# Side-chain swaps in a minibinder against a uracil-DNA glycosylase-like protein

The target is a bacterial uracil-DNA glycosylase-like domain-containing protein.

Target sequence: MPIFDQKNKARVFWVGLSAVQFGEGEEKLPLSPLTRSGGLIAEIEKGFEQDLSFYKTNLVKCLPLKLNKIRYPLRHEMDKCFPNFKDELEHLKPRVVFLLGKQVANYVLPSEVKNGLKLSETFDYTAYEAGSIYYIPIHHPSYILVYKRKLMHKYIAGIQSCLSKESSETVQSETISY

Starting binder: DVIEAYKDDPDAFVENFIEAAEIMGVGNLEDLRKELEEIKKLIEKGDLTPEEKEKIKKKLEEFKEKVFPNQ

Predicted complex (target, then binder):
Amino acid sequence: MPIFDQKNKARVFWVGLSAVQFGEGEEKLPLSPLTRSGGLIAEIEKGFEQDLSFYKTNLVKCLPLKLNKIRYPLRHEMDKCFPNFKDELEHLKPRVVFLLGKQVANYVLPSEVKNGLKLSETFDYTAYEAGSIYYIPIHHPSYILVYKRKLMHKYIAGIQSCLSKESSETVQSETISY
Amino acid sequence: DVIEAYKDDPDAFVENFIEAAEIMGVGNLEDLRKELEEIKKLIEKGDLTPEEKEKIKKKLEEFKEKVFPNQ
């Protein structure tokens, strides 16, 4: 996975599922370092800020946040908001896109990938190349914090191996078509 | 094991689970917090009986199925 072959800093996306209403109906920025999951992502980013540019987003940004109940977005809601995410890809042109959890990955990746998609329990993640973009499905950081707390250092190291000059070219990758 | 992972930091048990439910947009957070505070008390007590361990494990699996159904 060659990500350091360009003149400019490669851009890296972190892609979550949806914005969540907080407090008085205000939305926090995706993966804010004030959250525990955002803090874990910030720890992964540590030491790469000189070489890489990071951007955090969600698939679903355009839903009304007027309800007192929190729920998963429906498929048609994701379809309605997906053009906003495509605009981000076209405008910002990331080299690497981390897909946070299987639901995000299954929505973004083509059908032939998602039917066999399995997240590595040893955090040796697979990249899926389409055009100039490497899509990498990973466990959601909240899942790691809750259920894999003792493995957090291995999760961090596994993702950092995708981003380092020393090891990113050895990451397993598959070419895909949309 | 989640119980062992939080033995030294029971407060983090509650806050990490609440944040996960908030971020994934699932459940009644007030009811969940009450349940998690009871589990926290068991973690703090230590020397758990097999019945107490099984109760905690069952609750954690129920939470996992609700919040992370595709993980």
């Amino acid at each position: 996975m060659p990500i350091f072959d360009q003149k400019n800093k490669a851009r890296v996306f972190w892609v979550g599922l949806s914005a969540v209403q907080f407090g008085e109906g205000e939305e926090k920025l995706p993966l804010s370092p004030l959250t525990r999951s955002g803090g874990l992502i910030a720890e992964i980013e540590k030491g790469f800020e000189q070489d890489l540019s990071f951007y955090k987003t969600n698939l679903v940004k355009c839903l009304p946040l007027k309800l007192n109940k929190i729920r998963y977005p429906l498929r048609h809601e994701m379809d309605k908001c997906f053009p906003n995410f495509k605009d981000e890809l076209e405008h910002l042109k990331p080299r690497v896109v981390f897909l946070l959890g299987k639901q995000v990955a299954n929505y973004v990746l083509p059908s032939e990938v998602k039917n066999g998609l399995k997240l590595s329990e040893t955090f040796d993640y697979t990249a899926y190349e389409a055009g100039s973009i490497y899509y990498i499905p990973i466990h959601h950081p909240s899942y790691i914090l809750v259920y894999k707390r003792k493995l957090m250092h291995k999760y961090i190291a596994g993702i950092q191996s995708c981003l380092s000059k020393e090891s990113s070219e050895t990451v397993q990758s598959e070419t895909i078509s949309y | 094991d989640v119980i062992e992972a939080y033995k030294d930091d029971p407060d983090a048990f509650v806050e990490n689970f609440i944040e996960a439910a908030e971020i994934m947009g699932v459940g009644n957070l007030e009811d969940l917090r009450k349940e998690l505070e009871e589990i926290k008390k068991l973690i703090e007590k230590g020397d758990l009986t097999p019945e107490e361990k099984e109760k905690i494990k069952k609750k954690l699996e129920e939470f996992k199925e609700k919040v992370f159904p595709n993980q």

All structures and outcomes here are computed predictions, with no affinity measurements behind them.

## Around target Tyr147, Arg36 and Arg149

G46D/K64F is expected to reduce affinity sharply relative to the starting binder, our template (the best design so far). Binder Lys64, in helix 4, lies against target Tyr143 and Tyr147, and its backbone hydrogen-bonds to Tyr147. The variant cannot be placed reliably. Since the binder's loop residue Gly46 has no steady target contact, losing the flexible lysine is the likelier cause, though the loop may also need its glycine.

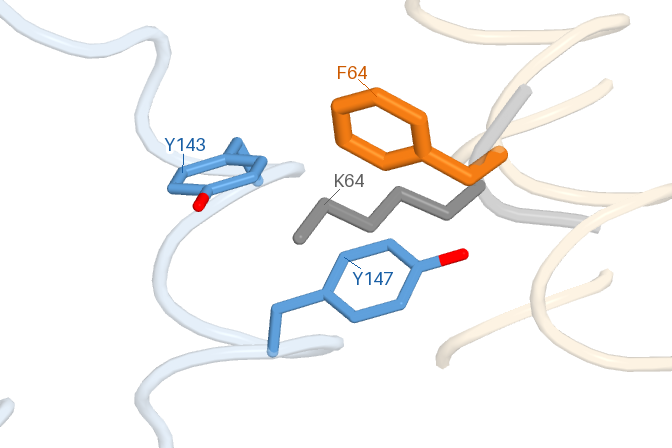
K64F beside target Tyr143 and Tyr147, with the old side chain gray, the new one orange and target residues blue. These views use one predicted model apiece and draw its polar contacts as dashes; the text counts only contacts that most of the models share.

With N16L/E19D, the modelled interface deteriorates. In binder helix 2, Leu16 touches target Arg36 but cannot keep Asn16's hydrogen bond to it. Binder Asp19 gains a salt bridge to Arg36 while losing Glu19's hydrogen bonds to the target backbone at Arg36 and Ser37, perhaps because it is too short. The salt bridge from binder Asp9 to target Arg149 also goes.

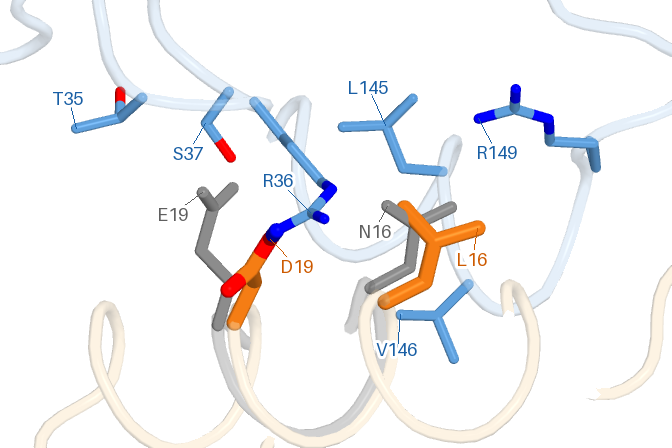
N16L/E19D near target Thr35, Arg36 and Ser37.

A5L/A20L leaves predicted affinity about the same, so the template stays. Binder Leu5 adds target Tyr147 to alanine's contacts with Arg149 and Lys150, and binder Leu20 settles against target Ser142, Val146 and Tyr147, where alanine hardly reached. However, the backbones of binder Leu60 and Lys64 lose their hydrogen bonds to Tyr147, so gains and losses may cancel.

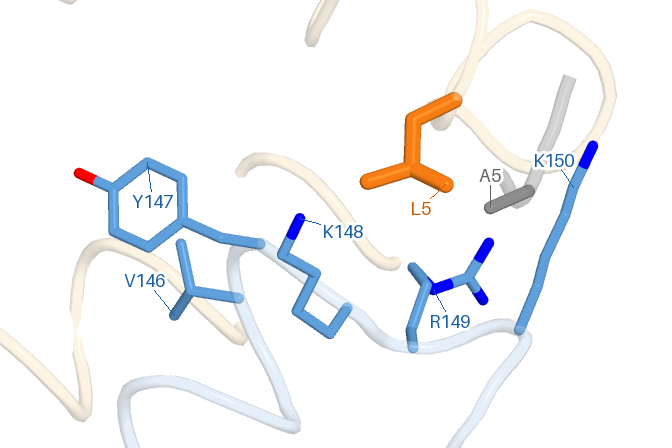
A5L beside target Tyr147, Arg149 and Lys150.

The D9P/E19D variant is less likely to bind, by the model. Proline in the binder loop gives up Asp9's salt bridge to target Arg149, and binder Asp19 again trades hydrogen bonds to the target backbone for a salt bridge to Arg36. Two setbacks sharing E19D suggest that glutamate's reach matters, though neither isolates it.

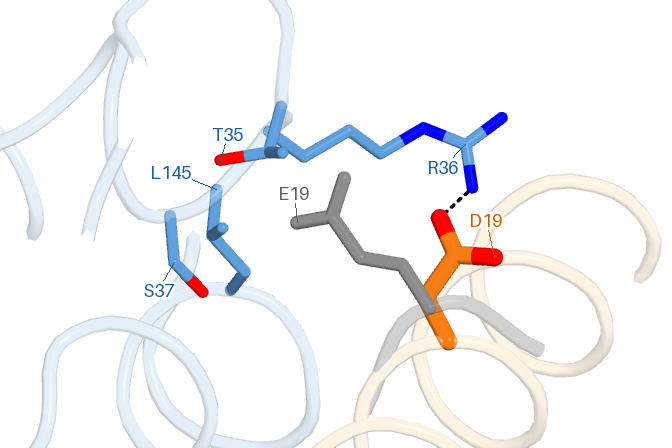
E19D near target Thr35, Arg36 and Ser37.

## Around target Ser142 and Ser37

D9R/I23P is expected to reduce affinity. No dependable bound structure emerges, so the reasons are inferred. Binder Arg9 puts a positive charge where aspartate paired with target Arg149. Binder Ile23 only grazes target Val20, Ser37, His140 and Ser142, but proline there could distort helix 2.

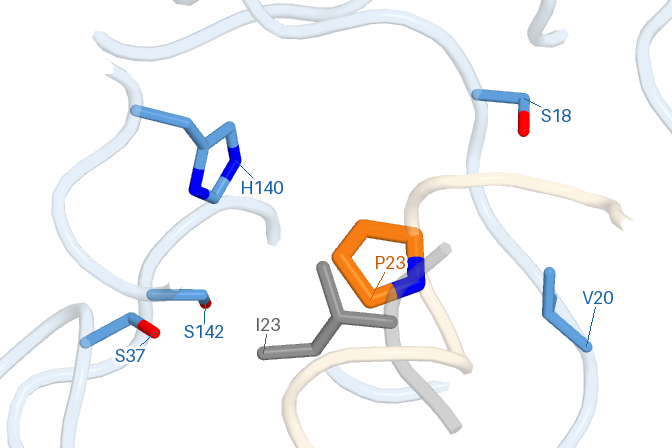
I23P among target Val20, Ser37, His140 and Ser142.

The model also rates E4W/F68I less likely to bind, and leaves its placement uncertain. In the template, binder Glu4 merely brushes target Lys150, whereas binder Phe68, in the C-terminal loop, rests against target Ser142, Tyr143 and Tyr147. A branched isoleucine may cover those tyrosines less well than a flat ring.

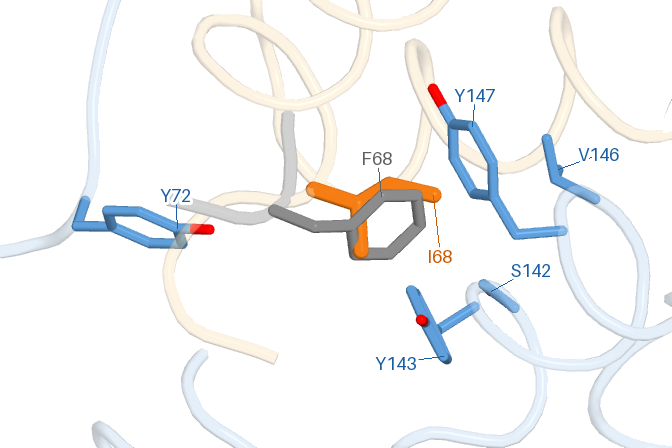
F68I beside target Ser142, Tyr143 and Tyr147.

Predicted affinity falls with E15P/E19R, which has no convincing bound arrangement. Binder Glu15 scarcely meets target Arg36, but proline would remove a backbone hydrogen-bond donor from helix 2. Binder Arg19 replaces the acid that bonded to the target backbone with a positive charge beside Arg36. Either swap could be responsible.

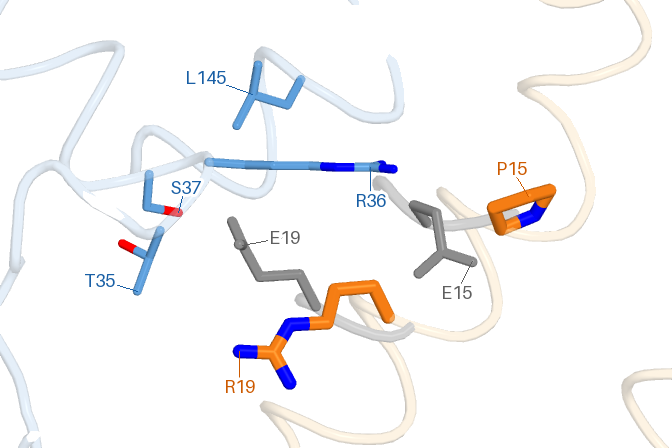
E15P/E19R near target Thr35, Arg36 and Ser37.

## Between target Arg36 and Arg149

N16D/L32I is expected to enhance affinity and becomes the template. Where binder Asn16 made a hydrogen bond to target Arg36, the similarly sized Asp16 forms salt bridges with both Arg36 and Arg149, while binder Asp9 loses its own bridge to Arg149. Binder position 32, in helix 3, has no steady target contact before or after. Charge pairing is thus the plausible explanation, although Ile32 could contribute through the fold.

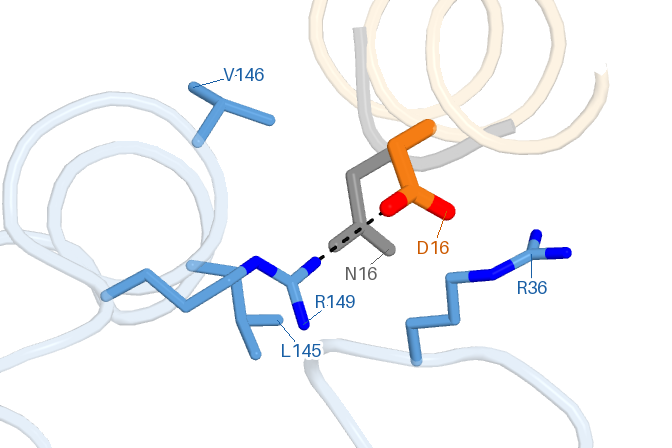
N16D with target Arg36, Leu145, Val146 and Arg149.

D16K/K64H is far less likely to bind, by the model. Binder Lys16 reverses the charge facing the two target arginines, and binder His64 replaces the long chain lying along target Tyr143 and Tyr147. Both look unfavorable, but the complex is too uncertain to show what happens to the contacts.

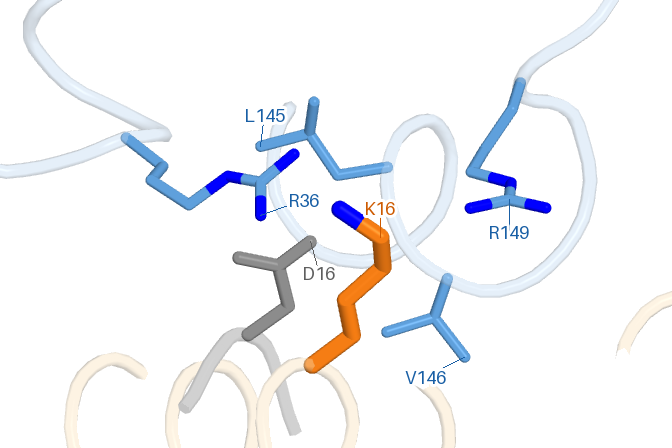
D16K near target Arg36 and Arg149.

## Around target His140, Tyr72 and Lys102

The modelled interface improves with Y6F/M24H, and both swaps carry forward. Binder His24 keeps methionine's contact with target His140, touches Tyr72 and hydrogen-bonds to Ser142, so a small polar ring seems to suit this patch. Binder Phe6 loses tyrosine's hydrogen bond to target Arg149 and has no steady contact left. Elsewhere, binder Asp8 gains a salt bridge to target Lys150 and binder Phe13 meets target Val146, so the benefit may be spread out.

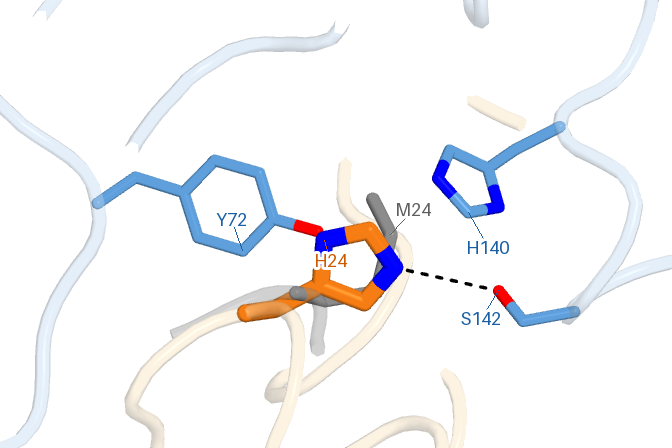
M24H beside target Tyr72, His140 and Ser142.

G25I/G27L is expected to reduce affinity greatly. In the loop after binder helix 2, Ile25 lies against target Arg71, Tyr72 and Pro73, where glycine made only glancing contacts, and position 27 still just skims target Ile70. Binder Ala5 and Phe13 lose target Tyr147 while other residues gain it. These contacts do not explain so large a drop. Possibly the loop needs backbone angles that glycine adopts most easily.

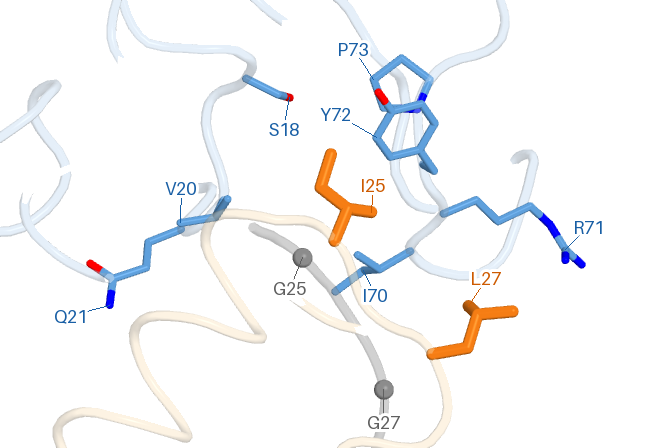
G25I/G27L near target Ile70, Arg71, Tyr72 and Pro73.

E15K/N70G is more likely to bind, by the model, and takes over as the template. Binder Lys15 loses glutamate's faint contact with target Arg36, while binder Gly70 keeps the backbone hydrogen bond that asparagine made to target Lys102. The gains are next door, where binder Pro69 meets target Gln103 and binder Gln71 meets Lys102. Glycine may let the tail settle closer, though its effect cannot be separated from that of E15K.

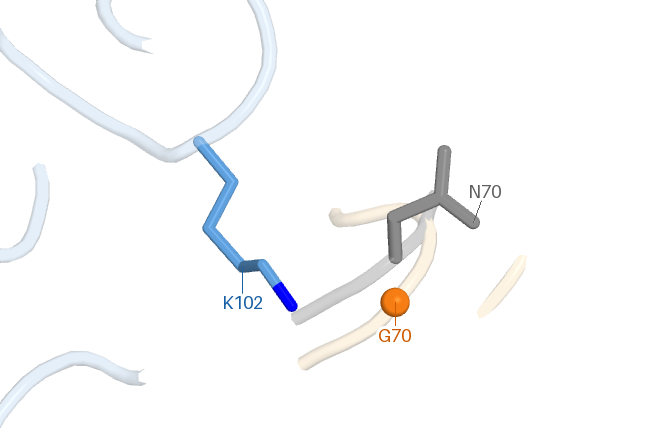
N70G beside target Lys102.

## Binder helix 2 and the target's Ser142–Tyr147 stretch

With D16G/F17V, the modelled interface deteriorates. Binder Gly16 gives up aspartate's salt bridge to target Arg36 and its contact with Leu145, while binder Val17 still touches target Val146, as phenylalanine did. Binder Glu19 also loses its hydrogen bonds to target Ser37. Beyond the missing charge, glycine and valine are poor helix formers and may loosen helix 2.

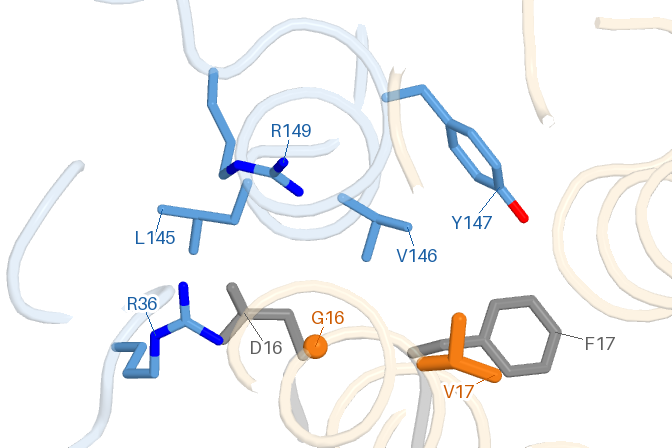
D16G/F17V near target Arg36, Leu145 and Val146.

Lower affinity is expected for E22D/F68W. The shorter binder Asp22 loses glutamate's contact with target Phe22 and only grazes Lys28. Binder Trp68 keeps phenylalanine's partners, adds target His140 and Val146, and hydrogen-bonds to Ser142. Yet binder Glu19 loses its bonds to target Ser37, and binder Asp16 leaves target Leu145. The extra contacts may come at the cost of how helix 2 sits.

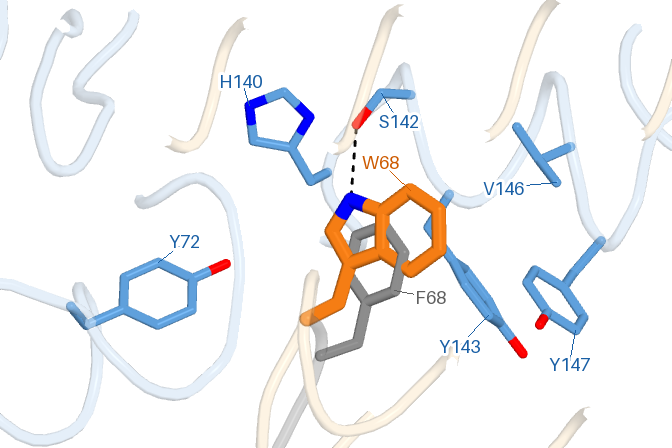
F68W among target His140, Ser142, Tyr143, Val146 and Tyr147.

A20F/K64W makes binding much less likely in the model, which finds no trustworthy placement. Binder Ala20 lightly touches target Ser142 and Val146, and although leucine was tolerated there earlier, a rigid phenyl ring may not fit. Binder Trp64 puts another ring where lysine lay against target Tyr143 and Tyr147.

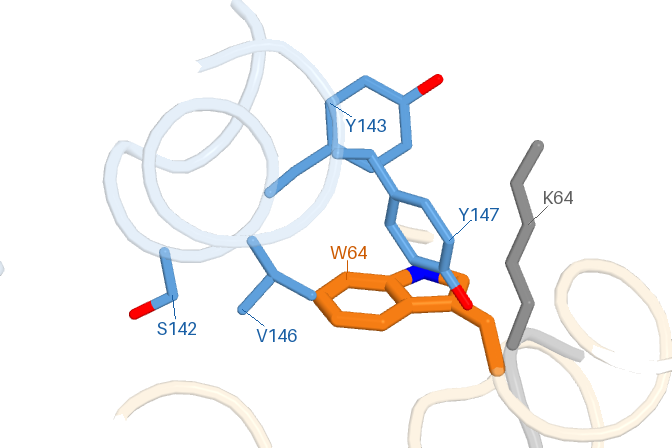
K64W near target Tyr143 and Tyr147.

H24Y/K64Y is likewise expected to reduce affinity sharply, with the bound geometry unresolved. Binder Tyr24 may be too long to reproduce histidine's fit against target His140 and its hydrogen bond to Ser142. Binder Tyr64 again removes the lysine from the target's tyrosine pair.

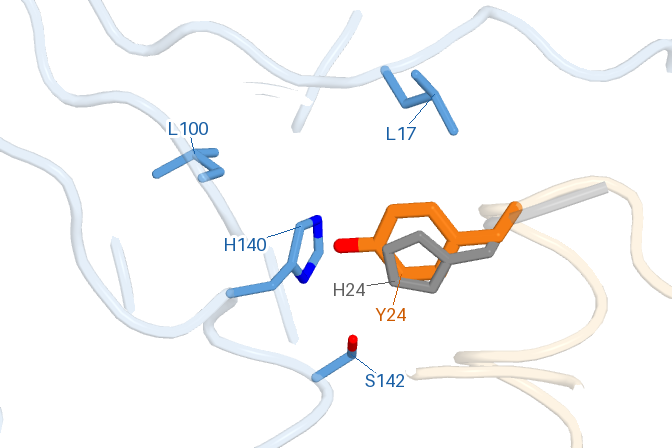
H24Y, with the variant laid onto the earlier design's pose, near target Leu17, Leu100, His140 and Ser142.

## The interface as a whole

The best design carries Y6F/E15K/N16D/M24H/L32I/N70G. By the model, it is far more likely to bind than the starting binder, and its interface is predicted with confidence.

Final binder: DVIEAFKDDPDAFVKDFIEAAEIHGVGNLEDIRKELEEIKKLIEKGDLTPEEKEKIKKKLEEFKEKVFPGQ

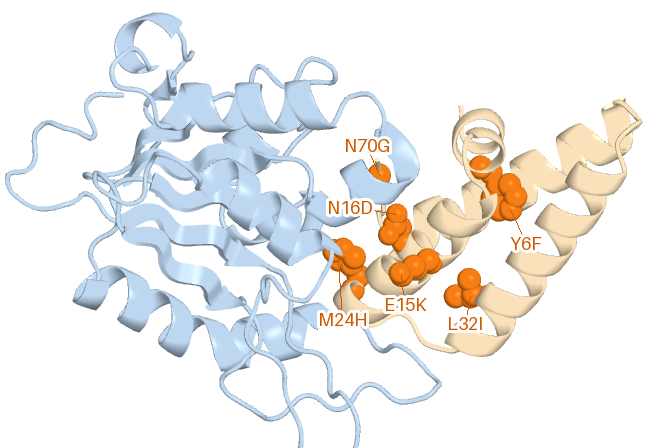
The final complex, with the target pale blue, the binder pale orange and side chains that differ from the start as orange spheres.

At target Arg36 and Ser37, the predictions favor two binder acids with different jobs: Asp16 for a salt bridge, and the longer Glu19 for hydrogen bonds to the target backbone and the serine. Binder Asp8 supplies another charge pair, with target Lys150.

Over target Tyr143, Val146 and Tyr147, they favor nonpolar packing from binder Phe13, Phe17 and Phe68, together with the flexible chain of Lys64. Binder His24 offers a compact polar ring to target His140 and Ser142, and a tail containing Gly70 lies along target Lys102 and Gln103.

The predictions most consistently disfavor a ring at binder position 64. They also argue against removing the acid at 16, shortening or reversing the acid at 19, resizing Phe68, putting proline in helix 2 and replacing the loop glycines at 25 and 27 with bulky residues. Every swap came paired with another, so these preferences are inferences. Added bulk at the interface did not by itself bring higher predicted affinity, whereas the favored variants matched the target's charges, added polar contacts or gave the tail more freedom.